The target was an IrrE N-terminal-like domain-containing protein from an Omnitrophica bacterium.

Target sequence: MIDKPRYSHATKIAQKLISETKTDIPPVDLNKILSHVGINLLPYPFPEKVSAILLKESDMLVVGVNNAHHPNRQRFSIAHEIGHYLLGHYKDIFVDMSEISEGRFDASDSEHNKVQEQEANYFAGELLMPLFMLKRDFQKTRNVEEVAKLYRVSKDALWIRLLKLKIV

Starting nanobody, numbered sequentially along its chain: QVQLQESGGGLVQAGGSLRLSCAASGYTFSPVYWGWYRQAPGKEREFVAAIFRGGSTEYADSVKGRFTISRDNAKNTVYLQMNSLKPEDTAVYYCAALYVRLRNPSYWGQGTQVTVSS

Predicted complex (target, then binder):
């Protein structure tokens, strides 16, 4: 018996955050989200293969993000770690590798906690590219590159998101 | 004030081994991240090996299988065991540590020279 990803649960949590922070225009303000959930952000030039870490210390919650990566990838990595925390993927420390970036849900290089990585990837997509915002903004310009720039996400991440939402 | 001091560098023949150490002083908690980096003359500093508080490690492809990072939390020290050394491993080796609770979280040592002769 193997766990299945709780995609509906991830959606509900991401939508709640978007609503509670009154987020309605892109790009989603991750500083506002982080402040709302009580996570401290620590940019650091980690090794290339490390996208981010999530650290839970007794009275402190920290996301370390690899600031040597492209800014859009950094945003996805931060959202991914927020997902780990809010979806209850508890460890003292998570170290997440580059394979988790860009909205991909197949997280194929790690056998351990595959379901958790899928949930966190899906959550990041829901948080950075909310359905109601995409429906509104993609209707104005049907140009994937322009919308990806507006949302500060990669074209690949946006394309995957649009396909999943059946907007395209 | 956190201070990092590398030791164990030197001159060694190709195929030989060296063990680098980096000791932290001035703070009682262990870092969340230890890293080893190196810089050869005329080149940019490059990543070598890392170990995180939880025990996971990462290595540059060029050293994987030859180098081993380890730590001793009681001594506030990180190690780099370097085996099967090659002339291209010649560089100044730096340790780095990341402390999440400090206002200035990132620290670097002054470096130790490793020279591998043919």
């Amino acid at each position: 018996m193997i766990d299945k990803p709780r995609y509906s649960h991830a959606t509900k949590i991401a939508q709640k955050l978007i609503s509670e922070t009154k987020t309605d225009i892109p790009p989603v303000d991750l500083n506002k989200i982080l402040s709302h959930v009580g996570i401290n952000l620590l940019p650091y030039p980690f090794p290339e293969k490390v996208s981010a870490i999530l650290l839970k210390e007794s009275d402190m919650l920290v996301v370390g993000v690899n600031n040597a990566h492209h800014p859009n990838r950094q945003r996805f990595s931060i959202a991914h770690e927020i997902g780990h925390y809010l979806l209850g993927h508890y460890k003292d420390i998570f170290v997440d590798m580059s394979e988790i970036s860009e909205g991909r849900f197949d997280a194929s290089d790690s056998e351990h906690n595959k379901v958790q990585e899928q949930e966190a990837n899906y959550f990041a997509g829901e948080l950075l590219m909310p359905l109601f915002m995409l429906k509104r903004d993609f209707q104005k310009t049907r140009n994937v590159e322009e919308v990806a720039k507006l949302y500060r996400v990669s074209k690949d991440a946006l394309w995957i998101r649009l396909l999943k939402l059946k907007i395209v | 004030q956190v201070q990092l001091q590398e030791s164990g560098g030197g001159l060694v023949q190709a195929g030989g081994s060296l063990r680098l150490s980096c000791a932290a002083s001035g703070y009682t908690f262990s870092p969340v991240y230890w890293g080893w980096y190196r810089q050869a003359p005329g080149k940019e500093r490059e990543f070598v090996a890392a170990i995180f508080r939880g025990g996971s490690t990462e290595y540059a492809d060029s050293v994987k299988g030859r180098f081993t990072i380890s730590r001793d939390n009681a001594k506030n020290t990180v190690y780099l065991q370097m085996n099967s050394l090659k002339p291209e491993d010649t560089a100044v080796y730096y340790c780095a540590a990341l402390y999440v609770r400090l206002r200035n979280p990132s620290y670097w040592g002054q470096g130790t020279q490793v020279t591998v002769s043919s």

Every structure and effect described here came from computed predictions, not from measurement.

## Mutant 1: Ser106→Val

Ser106→Val, in CDR3, yielded a binder predicted to grip the target far less firmly than the starting design. The serine had rested against Tyr44, on a target strand, whereas the mutant could not be placed reliably on the target. A hydrophobic group might seem a natural partner for an aromatic ring, but this position may have had little room for extra bulk. The starting sequence remained the working design.

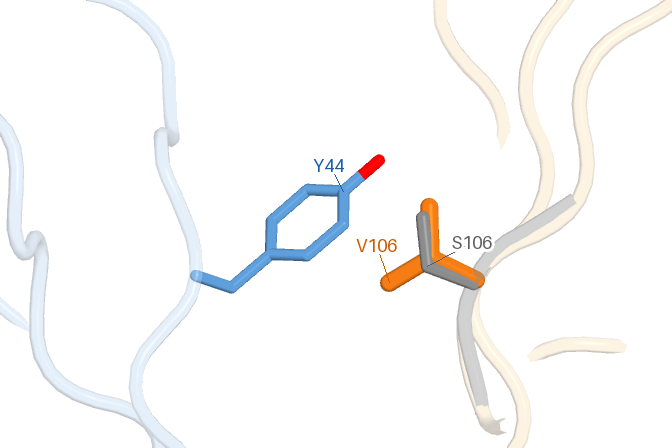
Ser106→Val overlaid on the earlier pose beside target Tyr44, with the old side chain gray, the new one orange and target residues blue. In every panel, a dashed line is a polar contact in that particular model; the discussion ignores those that don't recur across predictions.

## Mutant 2: Glu58→Ile

The binder was modified through Glu58→Ile in CDR2, and its predicted affinity fell steeply. Glutamate had lain against Lys49 in a target loop, and with isoleucine no dependable binding arrangement emerged. An acidic side chain complements a lysine as a hydrocarbon cannot, which probably contributed to the loss. Glu58 was retained.

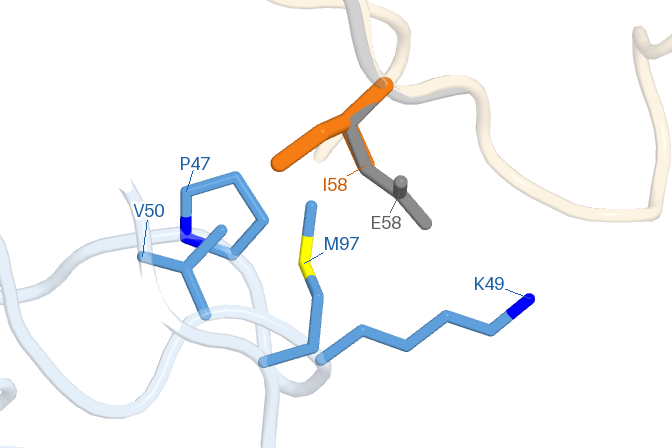
Glu58→Ile overlaid on the earlier pose, with target Pro47, Lys49, Val50 and Met97.

## Mutant 3: Ser56→Asn

With Ser56→Asn in CDR2, affinity for the target was expected to increase. Serine had only grazed the target's strand residue Val95, while asparagine packed against it. Polar side chains make van der Waals contacts too, and the longer reach of asparagine apparently closed a small gap. This mutant became the working design.

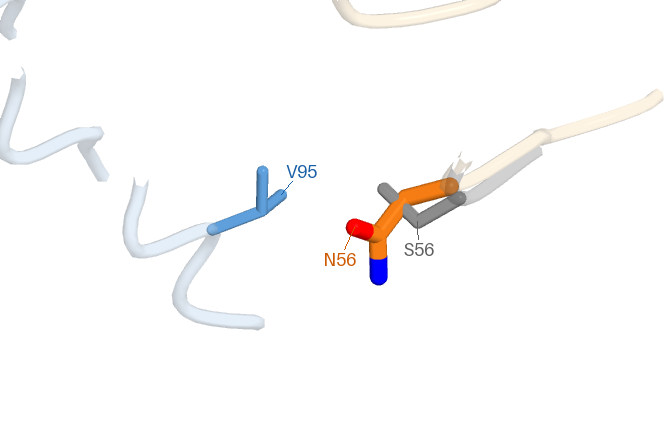
Ser56→Asn beside target Val95.

## Mutant 4: Val100→Thr

Val100→Thr, in CDR3, gave a binder whose modelled grip was much weaker than that of the working design. Valine had packed against target Leu55, Glu57 and Val62, all on strands, but the mutant's position was uncertain. Threonine has nearly the shape of valine, with a hydroxyl in place of a methyl, so the likely cost was burying a polar group against a largely nonpolar patch. The change was discarded.

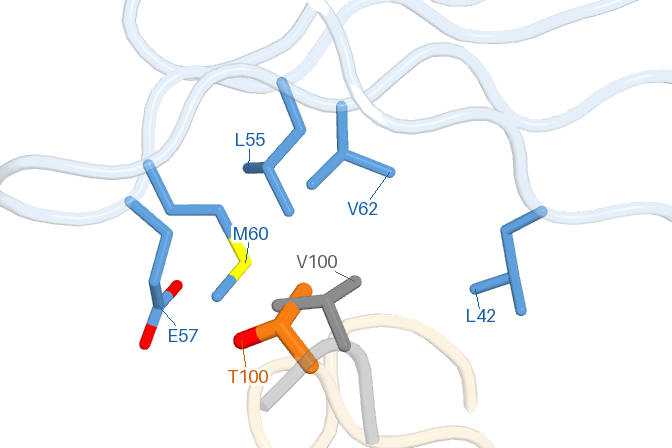
Val100→Thr overlaid on the earlier pose, with target Leu42, Leu55, Glu57, Met60 and Val62.

## Mutant 5: Val100→Leu

When the same site was altered through Val100→Leu, computed affinity dropped sharply. Valine's fit against target Leu55, Glu57 and Val62 gave way to a poorly defined complex. Leucine is longer and branches farther from the backbone, which suggested that hydrophobicity was insufficient without a suitable shape. Valine stayed.

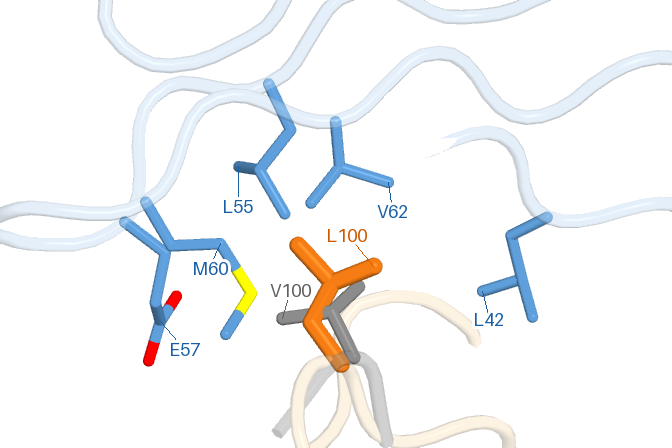
Val100→Leu superimposed on the earlier pose, with target Leu42, Leu55, Glu57, Met60 and Val62.

## Mutant 6: Leu98→Gly

After Leu98→Gly in CDR3, affinity was predicted to decrease greatly. Leucine had sat against a hydrophobic surface formed by target Leu42, Tyr44 and Phe46, and without it the binder had no convincing placement. Removing the side chain presumably left a cavity and may also have loosened the loop. The working design kept Leu98.

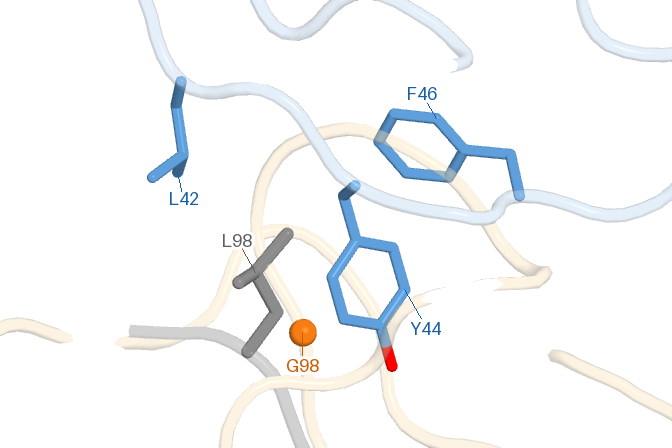
Leu98→Gly overlaid on the earlier pose, with target Leu42, Tyr44 and Phe46.

## Mutant 7: Leu98→Tyr

Leu98→Tyr produced a binder expected to hold the target far less firmly than the working design. No trustworthy arrangement replaced leucine's contacts with target Leu42, Tyr44 and Phe46. Aromatic rings often pack well together, but tyrosine was probably too large, rigid or polar for this space. Taken with the glycine result, this pointed to a need for a medium-sized nonpolar residue, and leucine remained.

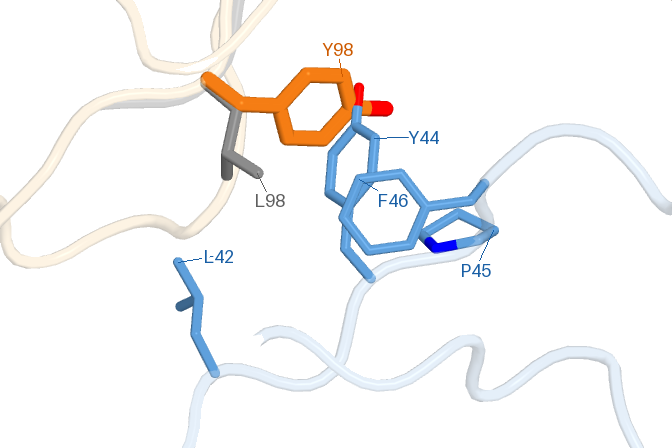
Leu98→Tyr superimposed on the earlier pose, with target Leu42, Tyr44, Pro45 and Phe46.

## Mutant 8: Gly54→Thr

CDR2 was modified through Gly54→Thr, and predicted affinity fell a long way. Threonine, like glycine, merely brushed target Ile93. Elsewhere, binder Tyr37 gained a hydrogen bond to the backbone of target Pro45, but binder Asn56 lost its packing against target Val95. Glycine permits backbone conformations that other residues resist, so adding a side chain may have disturbed how the loop sat. The change was dropped.

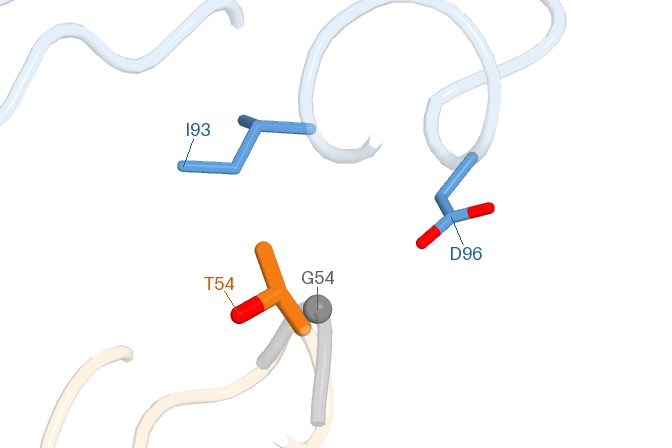
Gly54→Thr with target Ile93 and Asp96.

## Mutant 9: Arg101→Lys

With Arg101→Lys in CDR3, affinity was expected to decrease. Arginine had packed against target Glu57, formed salt bridges with it and Asp59, and hydrogen-bonded to the intervening Ser58. Lysine preserved only the packing against Glu57. Both residues are positive, so the difference probably lay in arginine's broad guanidinium group, which can engage several partners at once. Arg101 was kept.

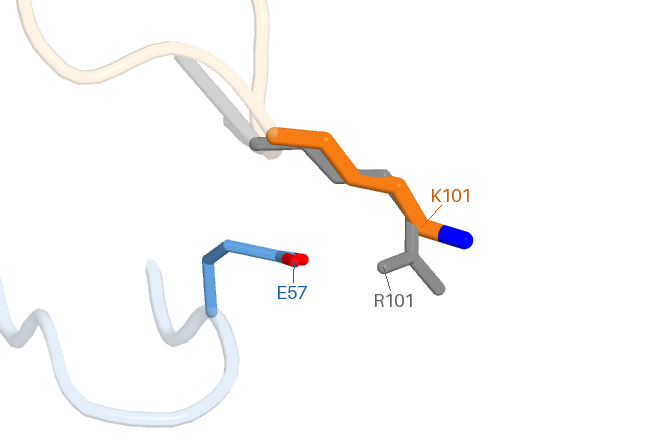
Arg101→Lys beside target Glu57, with the old binder overlaid on the new pose.

## Mutant 10: Glu58→Ile

Glu58→Ile, now made in the design carrying Asn56, yielded a binder predicted to grip far less firmly than the working design. As before, glutamate had contacted target Lys49, and the mutant could not be positioned with confidence. The nearby asparagine evidently did not make the acidic residue dispensable, and the change was again set aside.

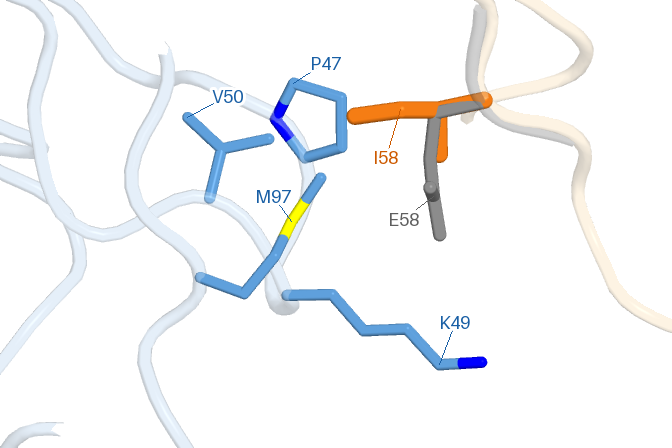
Glu58→Ile superimposed on the earlier pose, with target Pro47, Lys49, Val50 and Met97.

## Mutant 11: Ser106→Lys

The binder was altered through Ser106→Lys, and its computed affinity fell. In the working design, serine made only glancing contact with target Tyr44. Lysine packed against that residue, and binder Arg101 gained contact with target Met60, so the contacts did not explain the decline. A flexible lysine may have been easier to accommodate than a branched valine, but neither matched serine, which stayed.

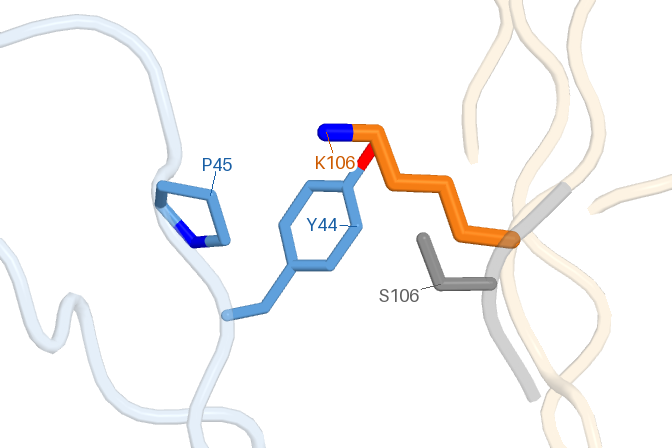
Ser106→Lys with target Tyr44 and Pro45.

## Mutant 12: Phe52→Tyr

Following Phe52→Tyr in CDR2, a large decrease in affinity was predicted. Phenylalanine had nestled among target Phe46, Val50, Ile53, Ile93 and Val95, whereas the mutant found no well-defined seat. Tyrosine adds only a hydroxyl, but this nonpolar pocket probably offered it neither space nor a hydrogen-bonding partner. The change was not adopted.

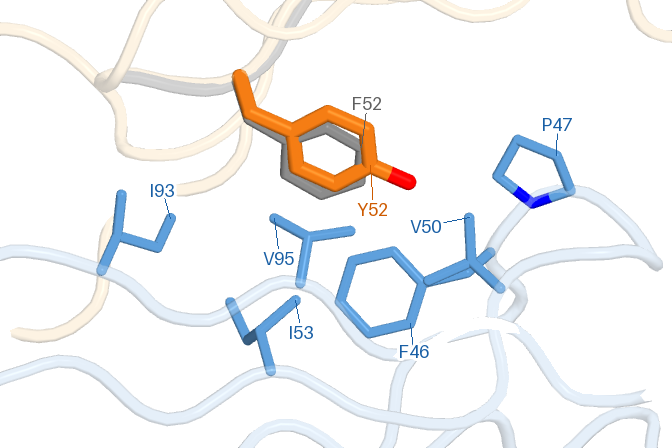
Phe52→Tyr overlaid on the earlier pose, with target Phe46, Pro47, Val50, Ile53, Ile93 and Val95.

## Mutant 13: Val100→Ile

Val100→Ile gave a binder modelled as gripping less firmly than the working design. Isoleucine preserved the contacts with target Leu55, Glu57 and Val62 and also reached Met60, so lost contacts were not the explanation. Being both nonpolar and β-branched, like valine, may have made it less damaging than threonine or leucine, although its extra carbon perhaps crowded the site. Valine was retained.

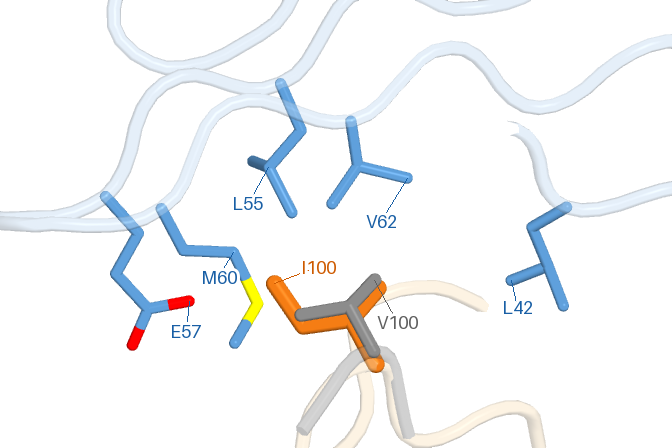
Val100→Ile with target Leu42, Leu55, Glu57, Met60 and Val62.

## Mutant 14: Phe52→Leu

When the binder was modified through Phe52→Leu, its predicted affinity plunged. The ring had touched target Phe46, Val50, Ile53, Ile93 and Val95, but the leucine complex was too uncertain for contacts to be assigned. Although hydrophobic, leucine probably lacked the breadth to span this pocket. Phe52 remained.

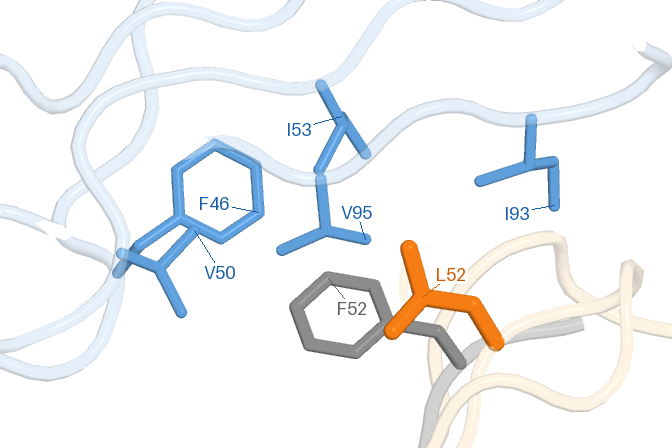
Phe52→Leu with target Phe46, Val50, Ile53, Ile93 and Val95.

## Mutant 15: Phe52→Val

In the case of Phe52→Val, affinity was expected to decrease greatly. The ring's packing in the same pocket was again replaced by an unreliable placement, and the still smaller valine presumably left more space empty. Together, the changes at this position implied a need for a large, flat, wholly nonpolar side chain. Phenylalanine was kept.

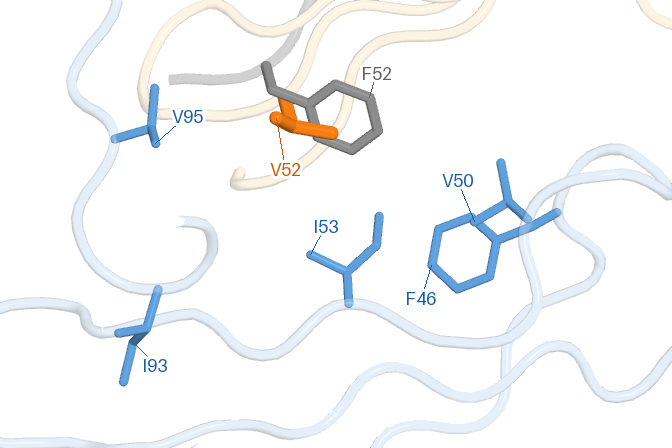
Phe52→Val with target Phe46, Val50, Ile53, Ile93 and Val95.

## Mutant 16: Arg53→His

Arg53→His, in CDR2, yielded a binder with a far weaker predicted grip than the working design. Arginine had formed a salt bridge with target Glu57, while histidine made no consistent contact with the target. Histidine is shorter and mostly uncharged at neutral pH, which probably cost it the pairing. New packing between binder Arg101 and target Met60 did not compensate, and Arg53 stayed.

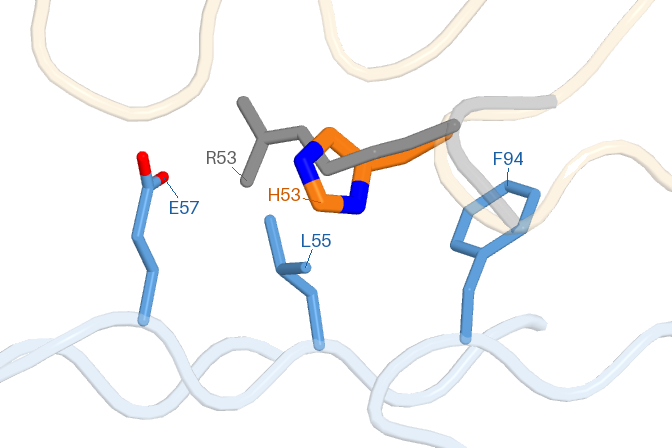
Arg53→His with target Leu55, Glu57 and Phe94.

## Mutant 17: Ala50→Phe

CDR2 was altered through Ala50→Phe, and computed affinity rose. Alanine had scarcely reached target Pro47, whereas phenylalanine packed against target Pro47, Val50 and Met97. Proline rings and methionine side chains are good partners for an aromatic face, and the new ring appeared to cover nonpolar surface that alanine had left unused. This mutant, which also carried Asn56, became the working design.

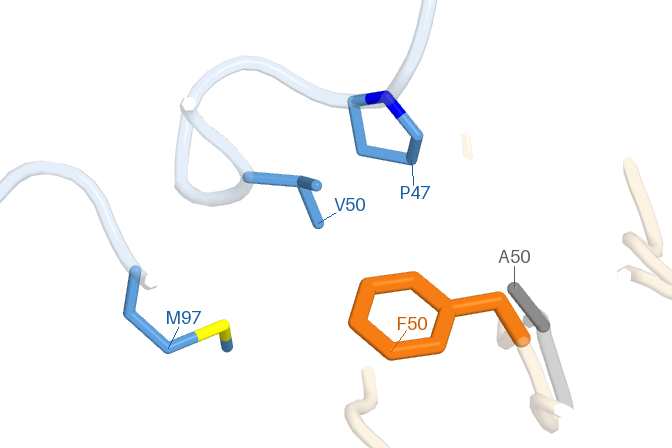
Ala50→Phe with target Pro47, Val50 and Met97.

## Mutant 18: Gly54→Phe

With Gly54→Phe, affinity was predicted to drop far below that of the new working design. Glycine had only skimmed target Ile93, and phenylalanine packed against both it and the adjacent Asp92. Binder Val100 also gained contact with target Glu57, but binder Arg101 lost its salt bridge to that residue. As with threonine, a side chain here seemed to unsettle interactions elsewhere, and glycine was retained.

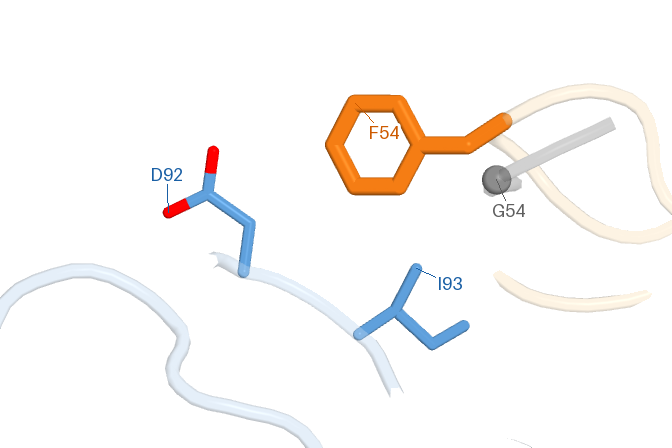
Gly54→Phe with target Asp92 and Ile93.

## The final design and the target's preferences

The best design was mutant 17, combining Ser56→Asn and Ala50→Phe. It was predicted to bind far better than the starting nanobody, although its interface was modelled with only moderate confidence.

Final sequence: QVQLQESGGGLVQAGGSLRLSCAASGYTFSPVYWGWYRQAPGKEREFVAFIFRGGNTEYADSVKGRFTISRDNAKNTVYLQMNSLKPEDTAVYYCAALYVRLRNPSYWGQGTQVTVSS

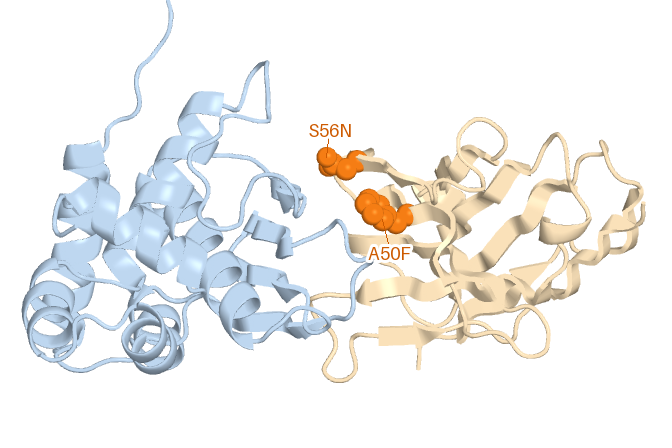
The final complex, with the target pale blue, the binder pale orange and the changed side chains, Phe50 and Asn56, as orange spheres.

The predictions favored a binder with closely fitted nonpolar side chains. In CDR2, these were phenylalanine at 52, in the pocket lined by target Phe46, Val50, Ile53, Ile93 and Val95, and phenylalanine at 50, against target Pro47, Val50 and Met97. In CDR3, they were leucine at 98, against target Leu42, Tyr44 and Phe46, and a compact valine at 100, against target Leu55 and Val62.

Around this core, the predictions favored complementary charges: binder arginines at 53 and 101 for the target's acidic stretch from Glu57 to Asp59, and binder Glu58 for target Lys49, with which it formed a salt bridge in the final model. Asparagine at binder position 56 supplied the reach to meet target Val95.

The changes to avoid, by the same predictions, were adding a hydroxyl at binder position 52 or 100, resizing residue 52, 98 or 100, replacing the arginines or the glutamate, and enlarging Gly54 or Ser106. A larger side chain helped at 50 and 56, but additional contacts alone did not guarantee stronger predicted binding.